Minibinder mutations against a DUF1801 domain-containing protein

The target is a DUF1801 domain-containing protein from a Chloroflexota bacterium.

Target sequence: MNSKITPAEFLNAYPPPLRELANALRMFVKEIVPDAVEGVNGWGLLAYRVQMGKKSAYWGWIGADGDHAHLGFEYGILLHDPKNLLEGHNLRQVRYVTIRHPREIRKRDFAKLVRQAVEIAQRSDKRALLKLEQDARGI

Starting binder: MPFLYQYSQDELMALLKKAVKKAVRSGKMTRRQAVRAFFRENGVTNLTDEQVDFKLKKMPPKDLQ

All structures and binding changes described here are computer predictions, with nothing measured in the lab.

Round 1 makes S8A, Q9L, L16Y and K55E in the starting binder, for a large predicted loss. In the baseline, Gln9 on the first helix hydrogen bonds to the target's Trp43, and binder Leu16 and Lys55 pack against the same tryptophan. Leucine's side chain cannot make that bond, which may matter, but the variant has no reliable pose to inspect.

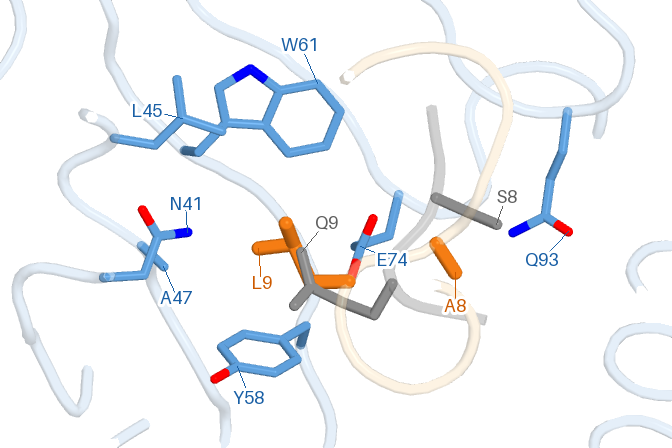
Q9L and S8A near target Tyr58, Glu74 and Gln93, with old side chains gray, new ones orange and target residues blue. In every panel, a dashed line is a polar contact in that particular model; only those that persist from model to model count as bonds in the text.

Round 2 tries L12M, L16I, F39I and K55R, and is predicted to bind worse. All the original side chains rest on target Trp43, reaching it from different helices. The substitutions preserve hydrophobicity or charge, so shape may be the problem, though the model cannot place this binder with confidence.

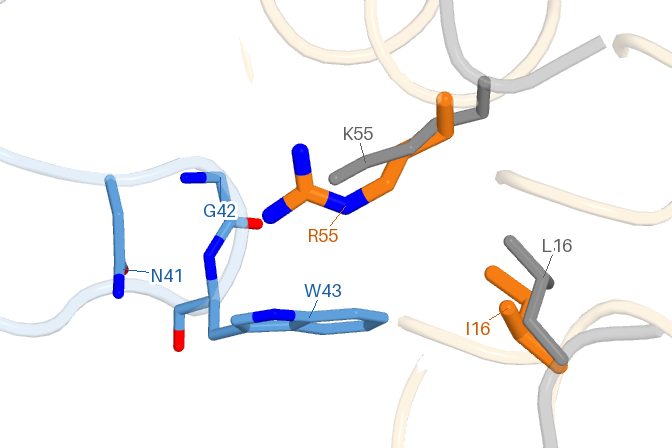
K55R and L16I beside target Asn41, Gly42 and Trp43.

Round 3 combines Y5T, Q9M, E11N and L16S, giving a much poorer predicted binder. Tyr5, in the binder's N-terminal loop, packs on target Leu45 and Gly63 and hydrogen bonds to Tyr14. Threonine probably cannot span that surface, and the Gln9 amide is removed too. No dependable pose emerges to confirm either explanation.

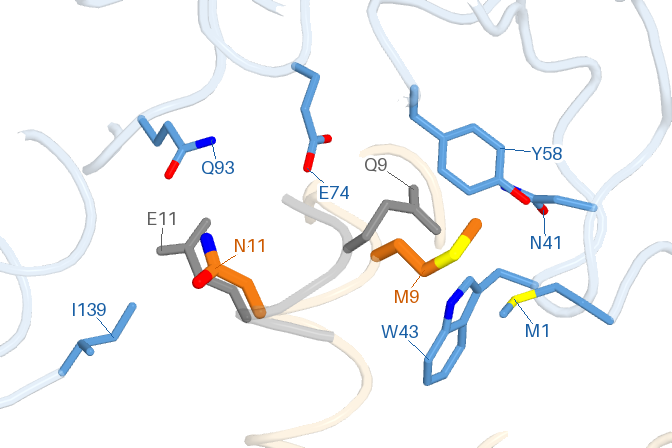
Q9M and E11N laid onto the baseline pose, near target Trp43, Glu74 and Ile139.

Round 4, Q9F with L12M, brings a large predicted loss. Binder Gln9 sits by target Trp43, Tyr58 and Glu74, and phenylalanine puts a bulky ring in place of its hydrogen-bonding amide. The pose is again uncertain, and the change to Leu12, which rests on Trp43, may contribute.

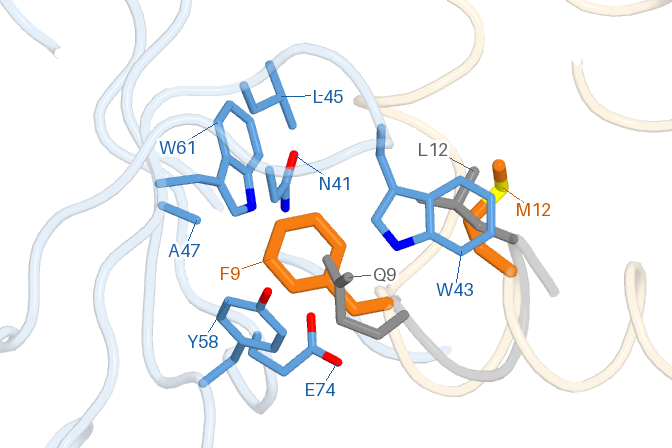
Q9F and L12M with target Trp43, Tyr58 and Glu74.

Round 5 introduces Y7L, F39L, F54M and K55N. The result is a predicted gain and becomes the baseline. On the third helix, Phe54 packed only on target Met1, whereas the flexible Met54 also reaches Ser3, Asn41 and Gly42. Asn55 keeps the contact with target Trp43 and adds a hydrogen bond to the Gly42 backbone, a natural partner for a short amide. These are plausible sources of the gain, since Leu7 and Leu39 contact what their predecessors did. Elsewhere, binder Glu50 gains a hydrogen bond to target Ser3, and binder Tyr5 loses its bond to Tyr14.

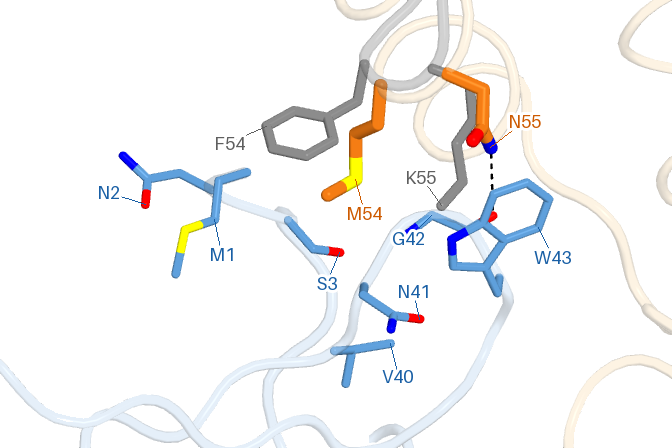
F54M and K55N near target Ser3, Asn41, Gly42 and Trp43, with the old binder laid onto the new pose.

Round 6 makes M1V, E11Y, M54W and N55M, and is predicted to bind far worse. Methionine at 55 cannot repeat the side-chain bond to target Gly42, and tryptophan may be too large for Met54's place. Valine also shortens binder Met1, which lay against target Trp61, His70 and Tyr96. Without a trustworthy pose, these remain guesses.

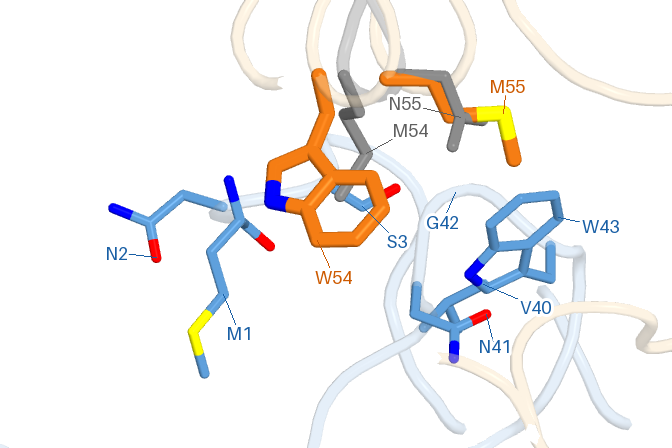
M54W and N55M laid onto the baseline pose, beside target Ser3, Asn41, Gly42 and Trp43.

Round 7 brings F3I, Q9E and E50D, producing a better predicted binder that is carried forward. Glu9 keeps the hydrogen bond to target Trp43 and now packs against it too; a carboxylate is a good acceptor for an indole NH. The shorter Asp50 retains the bonds to target Ser3 and the Lys4 backbone, while position 3 has no lasting contact either way. Binder Leu4 also settles onto Trp43, though Asp10 loses a salt bridge to target Arg127. No mutation can be credited alone.

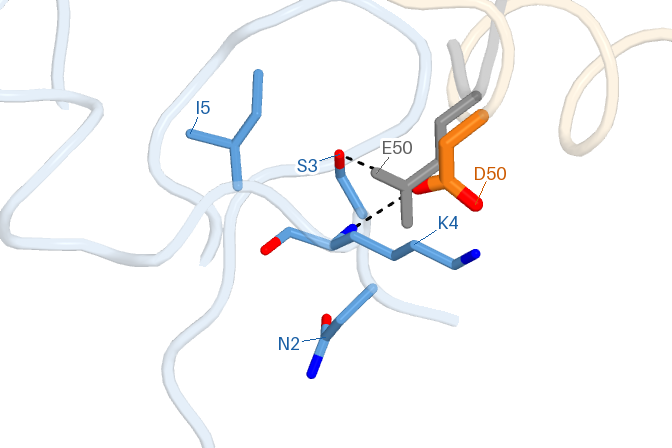
E50D beside target Asn2, Ser3, Lys4 and Ile5.

Round 8 pairs Y5K with E9L, and the predicted loss is large. Binder Tyr5 covered target Leu45, Trp61, Gly63 and His70 and hydrogen bonded to the Ala64 backbone. Lysine keeps Trp61 and His70 and reaches Tyr96, but lets go of the rest. Leu9 still packs on target Trp43 without bonding to it, which suggests that packing alone is insufficient there.

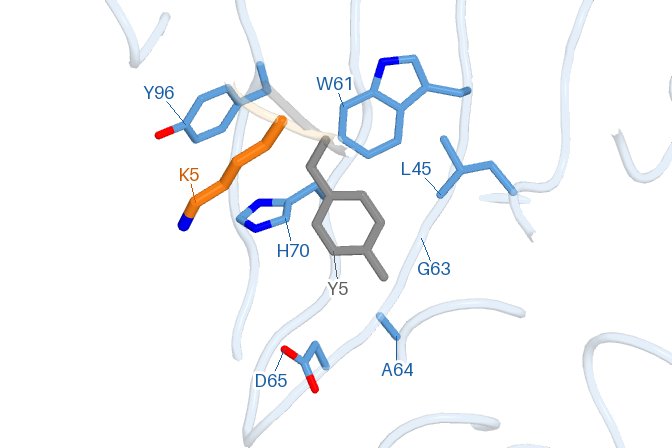
Y5K among target Leu45, Trp61, Gly63, Ala64 and His70.

In round 9, Q6S, L7Q and L12F yield a much poorer predicted binder. Ser6 still meets target Leu91, Gln7 only grazes Val94 as before, and Phe12 stays on Trp43, so their own contacts explain little. The cost may be indirect: binder Leu4 leaves Trp43, and Tyr5 loses target Gly63 and the bond to Ala64.

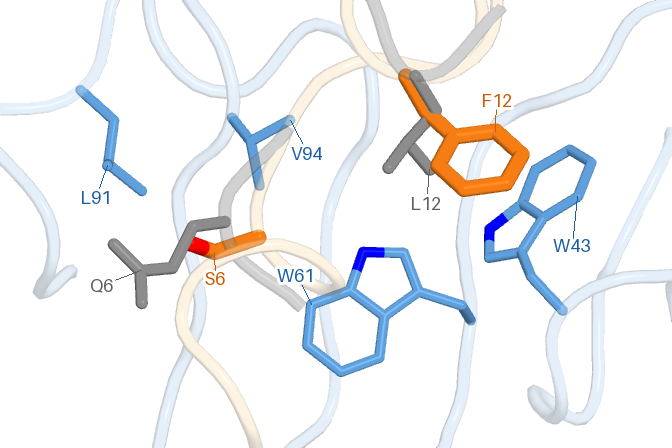
Q6S and L12F with target Trp43, Leu91 and Val94.

Round 10 tests Y5I, L12A, L16Q and N46F, and is predicted to bind far worse. Of Tyr5's partners on the target, isoleucine keeps only Leu45 and Trp61, and it has no hydroxyl for Ala64. Ala12 offers target Trp43 less hydrophobic surface, and binder Leu39 comes away from it. A new hydrogen bond from Gln16 to Trp43 and packing of Phe46 on target Ile5 and Ala13 apparently do not compensate.

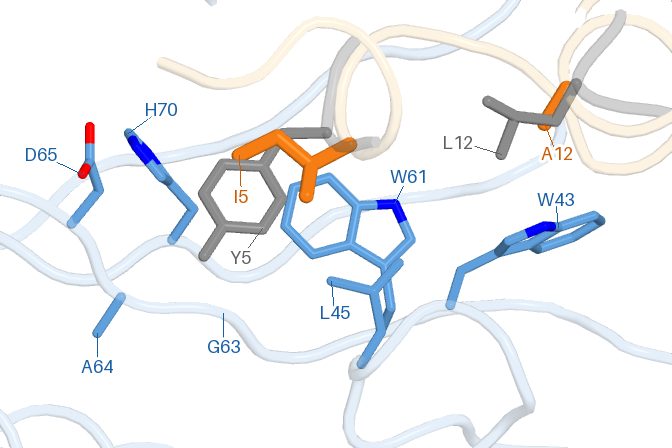
Y5I and L12A near target Trp43, Leu45, Trp61 and Ala64.

Round 11 makes Q6M and E11A, for a predicted loss. Met6 packs on target Leu91 just as glutamine did. Glu11 lay against target Arg92, and alanine has no stable contact, so losing an acidic side chain beside that arginine is a plausible cause.

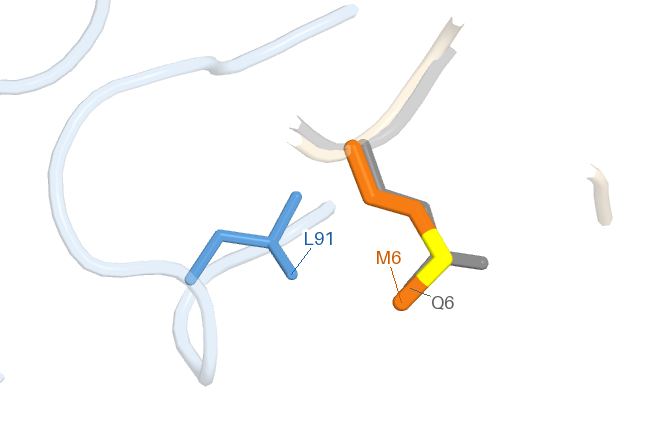
Q6M against target Leu91.

With M13S and K58L, round 12 is predicted to bind worse. Met13 on the first helix packed on target Trp43, which the small serine hardly reaches, and binder Leu4 and Leu16 also lose touch with the ring. Position 58 has no consistent target contact in either form, so thinner cover over Trp43 is the likelier explanation.

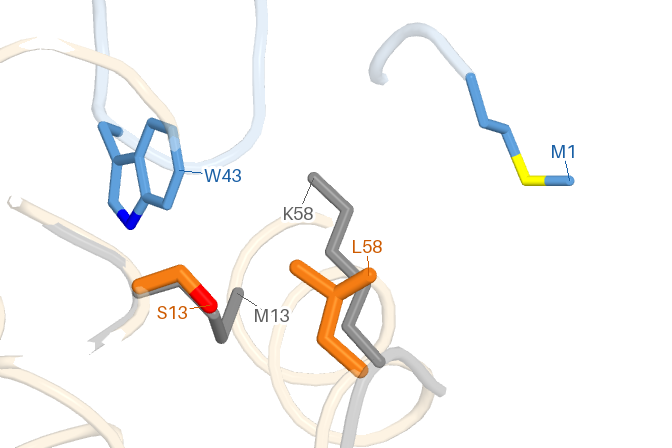
M13S and K58L with target Met1 and Trp43.

Round 13 introduces P2K and Q51N, a predicted gain that sets a new baseline. Pro2 only brushed target Asp65, while Lys2 packs against it and forms a salt bridge. On the third helix, Gln51 rested on target Gly42, and the shorter Asn51 instead hydrogen bonds to the Asn41 backbone. Either polar link could be responsible. Binder Thr45 and Asn46 also come to rest on target Tyr14 and Ala13, respectively.

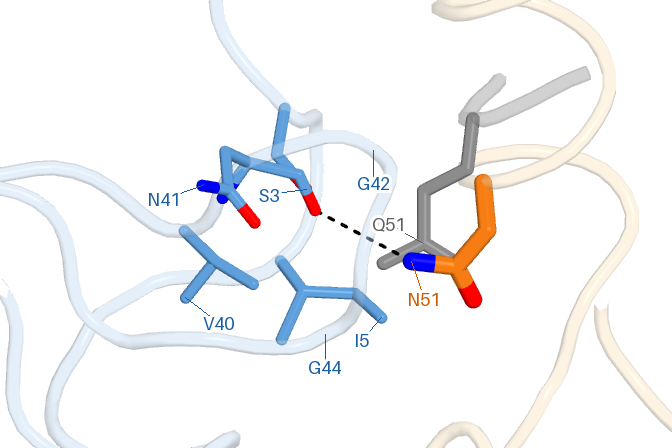
Q51N beside target Val40, Asn41 and Gly42.

Round 14, with Q6L, N46D and N55D, gives a large predicted loss. Asp55 still packs on target Gly42 and Trp43 but drops the backbone bond. That would fit a need for asparagine's NH2 as a donor, which aspartate lacks. Asp46 also draws away from target Ala13, and binder Lys2 loses its salt bridge. Leu6 stays on target Leu91.

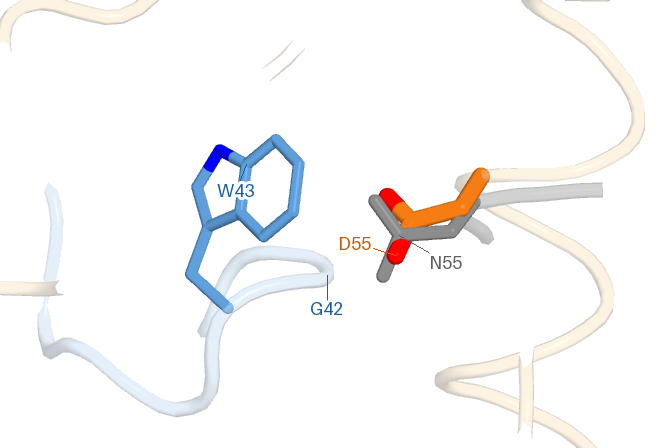
N55D next to target Gly42 and Trp43.

Round 15 applies L7F, T45D and N51E, and the variant is a far poorer predicted binder. Glu51 packs on target Ser3 and gives up the bond to the Asn41 backbone. Asp45 loses threonine's contact with target Tyr14, while Phe7 remains at the fringe by Val94. The salt bridge from binder Lys2 breaks too, so several losses may add up.

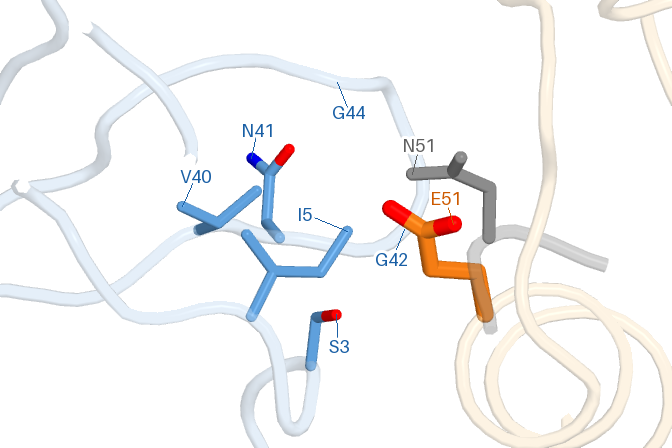
N51E near target Ser3, Asn41 and Gly42.

Round 16 combines S8K, M54L and N55I, and is predicted to bind much worse. Branched side chains replace both Met54, which lay along target Asn2, Ser3, Asn41 and Gly42, and Asn55, which bonded to Gly42. Lys8 also puts a positive charge in the loop near target Gln93. Any of these could hurt, and the binder's placement is too uncertain to say which.

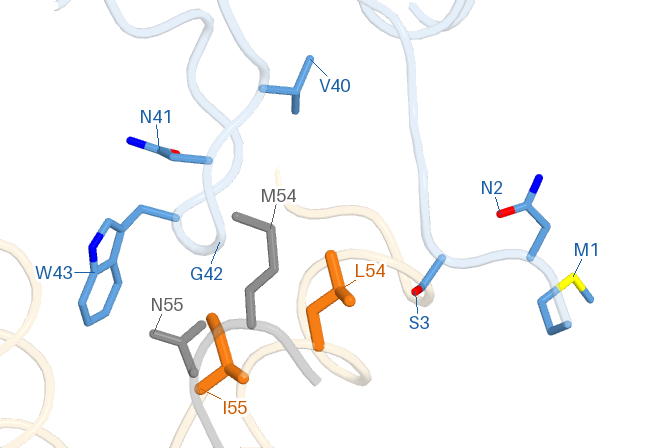
M54L and N55I beside target Ser3, Asn41, Gly42 and Trp43.

Round 17 makes N46Y and N51D, with a large predicted loss. Tyr46 keeps target Ala13 and adds Tyr14, but Asp51 merely rests on Gly42, without the bond to Asn41. As with glutamate here, the missing amide donor is a reasonable suspect. Binder Glu9 and Asp50 also lose their hydrogen bonds to target Trp43 and Ser3, respectively.

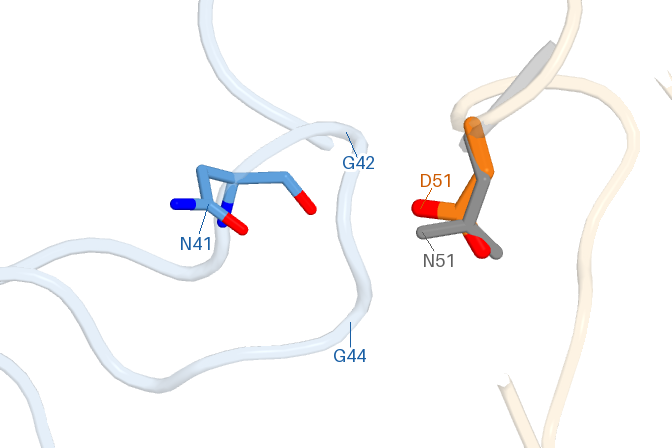
N51D with target Asn41, Gly42 and Gly44.

Round 18 tries L4I, Y5M, S8R and E9I, which together make a much poorer predicted binder. Met5 keeps most of tyrosine's packing but not the bond to target Ala64, and Ile9 loses Trp43 altogether. Where Ser8 made little contact, Arg8 sits close to target Arg92 and probably repels it. Ile4 gains target Leu45, seemingly too little to offset these changes.

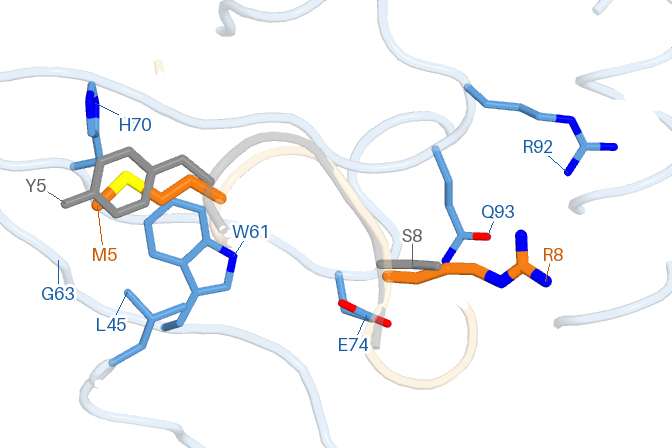
Y5M and S8R near target Leu45, Trp61, Arg92 and Gln93.

Round 19, E9T with L16I, is predicted to bind worse. Thr9 hydrogen bonds to target Glu74 but gives up the bond to Trp43 and the packing on Tyr58, perhaps because it is too short. Ile16 stays on Trp43. The links from binder Lys2 to target Asp65 and from binder Asn51 to target Asn41 also disappear.

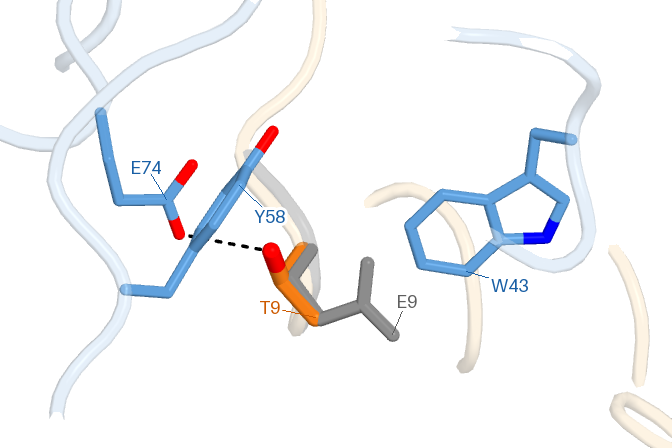
E9T among target Trp43, Tyr58 and Glu74.

The best design is the round 13 baseline, which carries P2K, F3I, Y7L, Q9E, F39L, E50D, Q51N, F54M and K55N. It has a confidently modelled interface and is predicted to bind far better than the start.

Final binder: MKILYQLSEDELMALLKKAVKKAVRSGKMTRRQAVRAFLRENGVTNLTDDNVDMNLKKMPPKDLQ

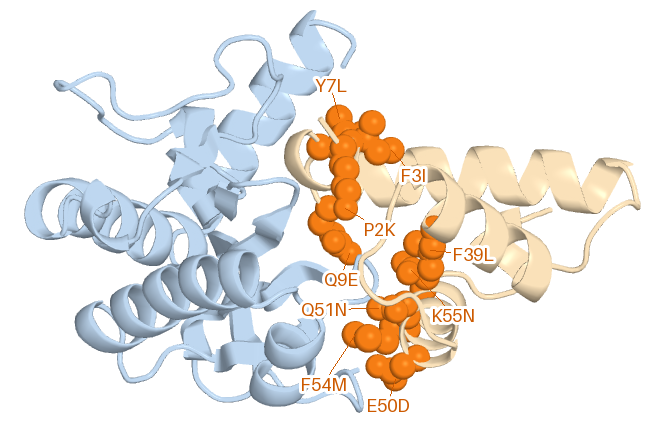
The final complex, with the target pale blue, the binder pale orange and side chains that differ from the start as orange spheres.

The predictions favor a binder built around target Trp43, with Leu4, Leu12, Met13, Leu16, Leu39 and Val44 providing hydrophobic cover and Glu9 supplying a hydrogen bond. They also favor tyrosine at binder position 5, whose ring lies across target Leu45, Trp61, Gly63 and His70 while it bonds to the Ala64 backbone. On the third helix, the preferred set is Asn51 and Asn55 for the backbone of target Asn41 and Gly42, a flexible Met54 beside them, and Asp50 for target Ser3 and Lys4. At the edges, binder Lys2 and Glu11 pair with the opposite charges of target Asp65 and Arg92.

The predictions disfavor hydrophobic or short residues at binder position 9, replacing Tyr5, acidic residues at 51 or 55, positive charge at 8, and shrinking the side chains around target Trp43. Every round changes several residues, so these preferences are inferences, best supported where they recur, as at positions 5, 9, 51 and 55.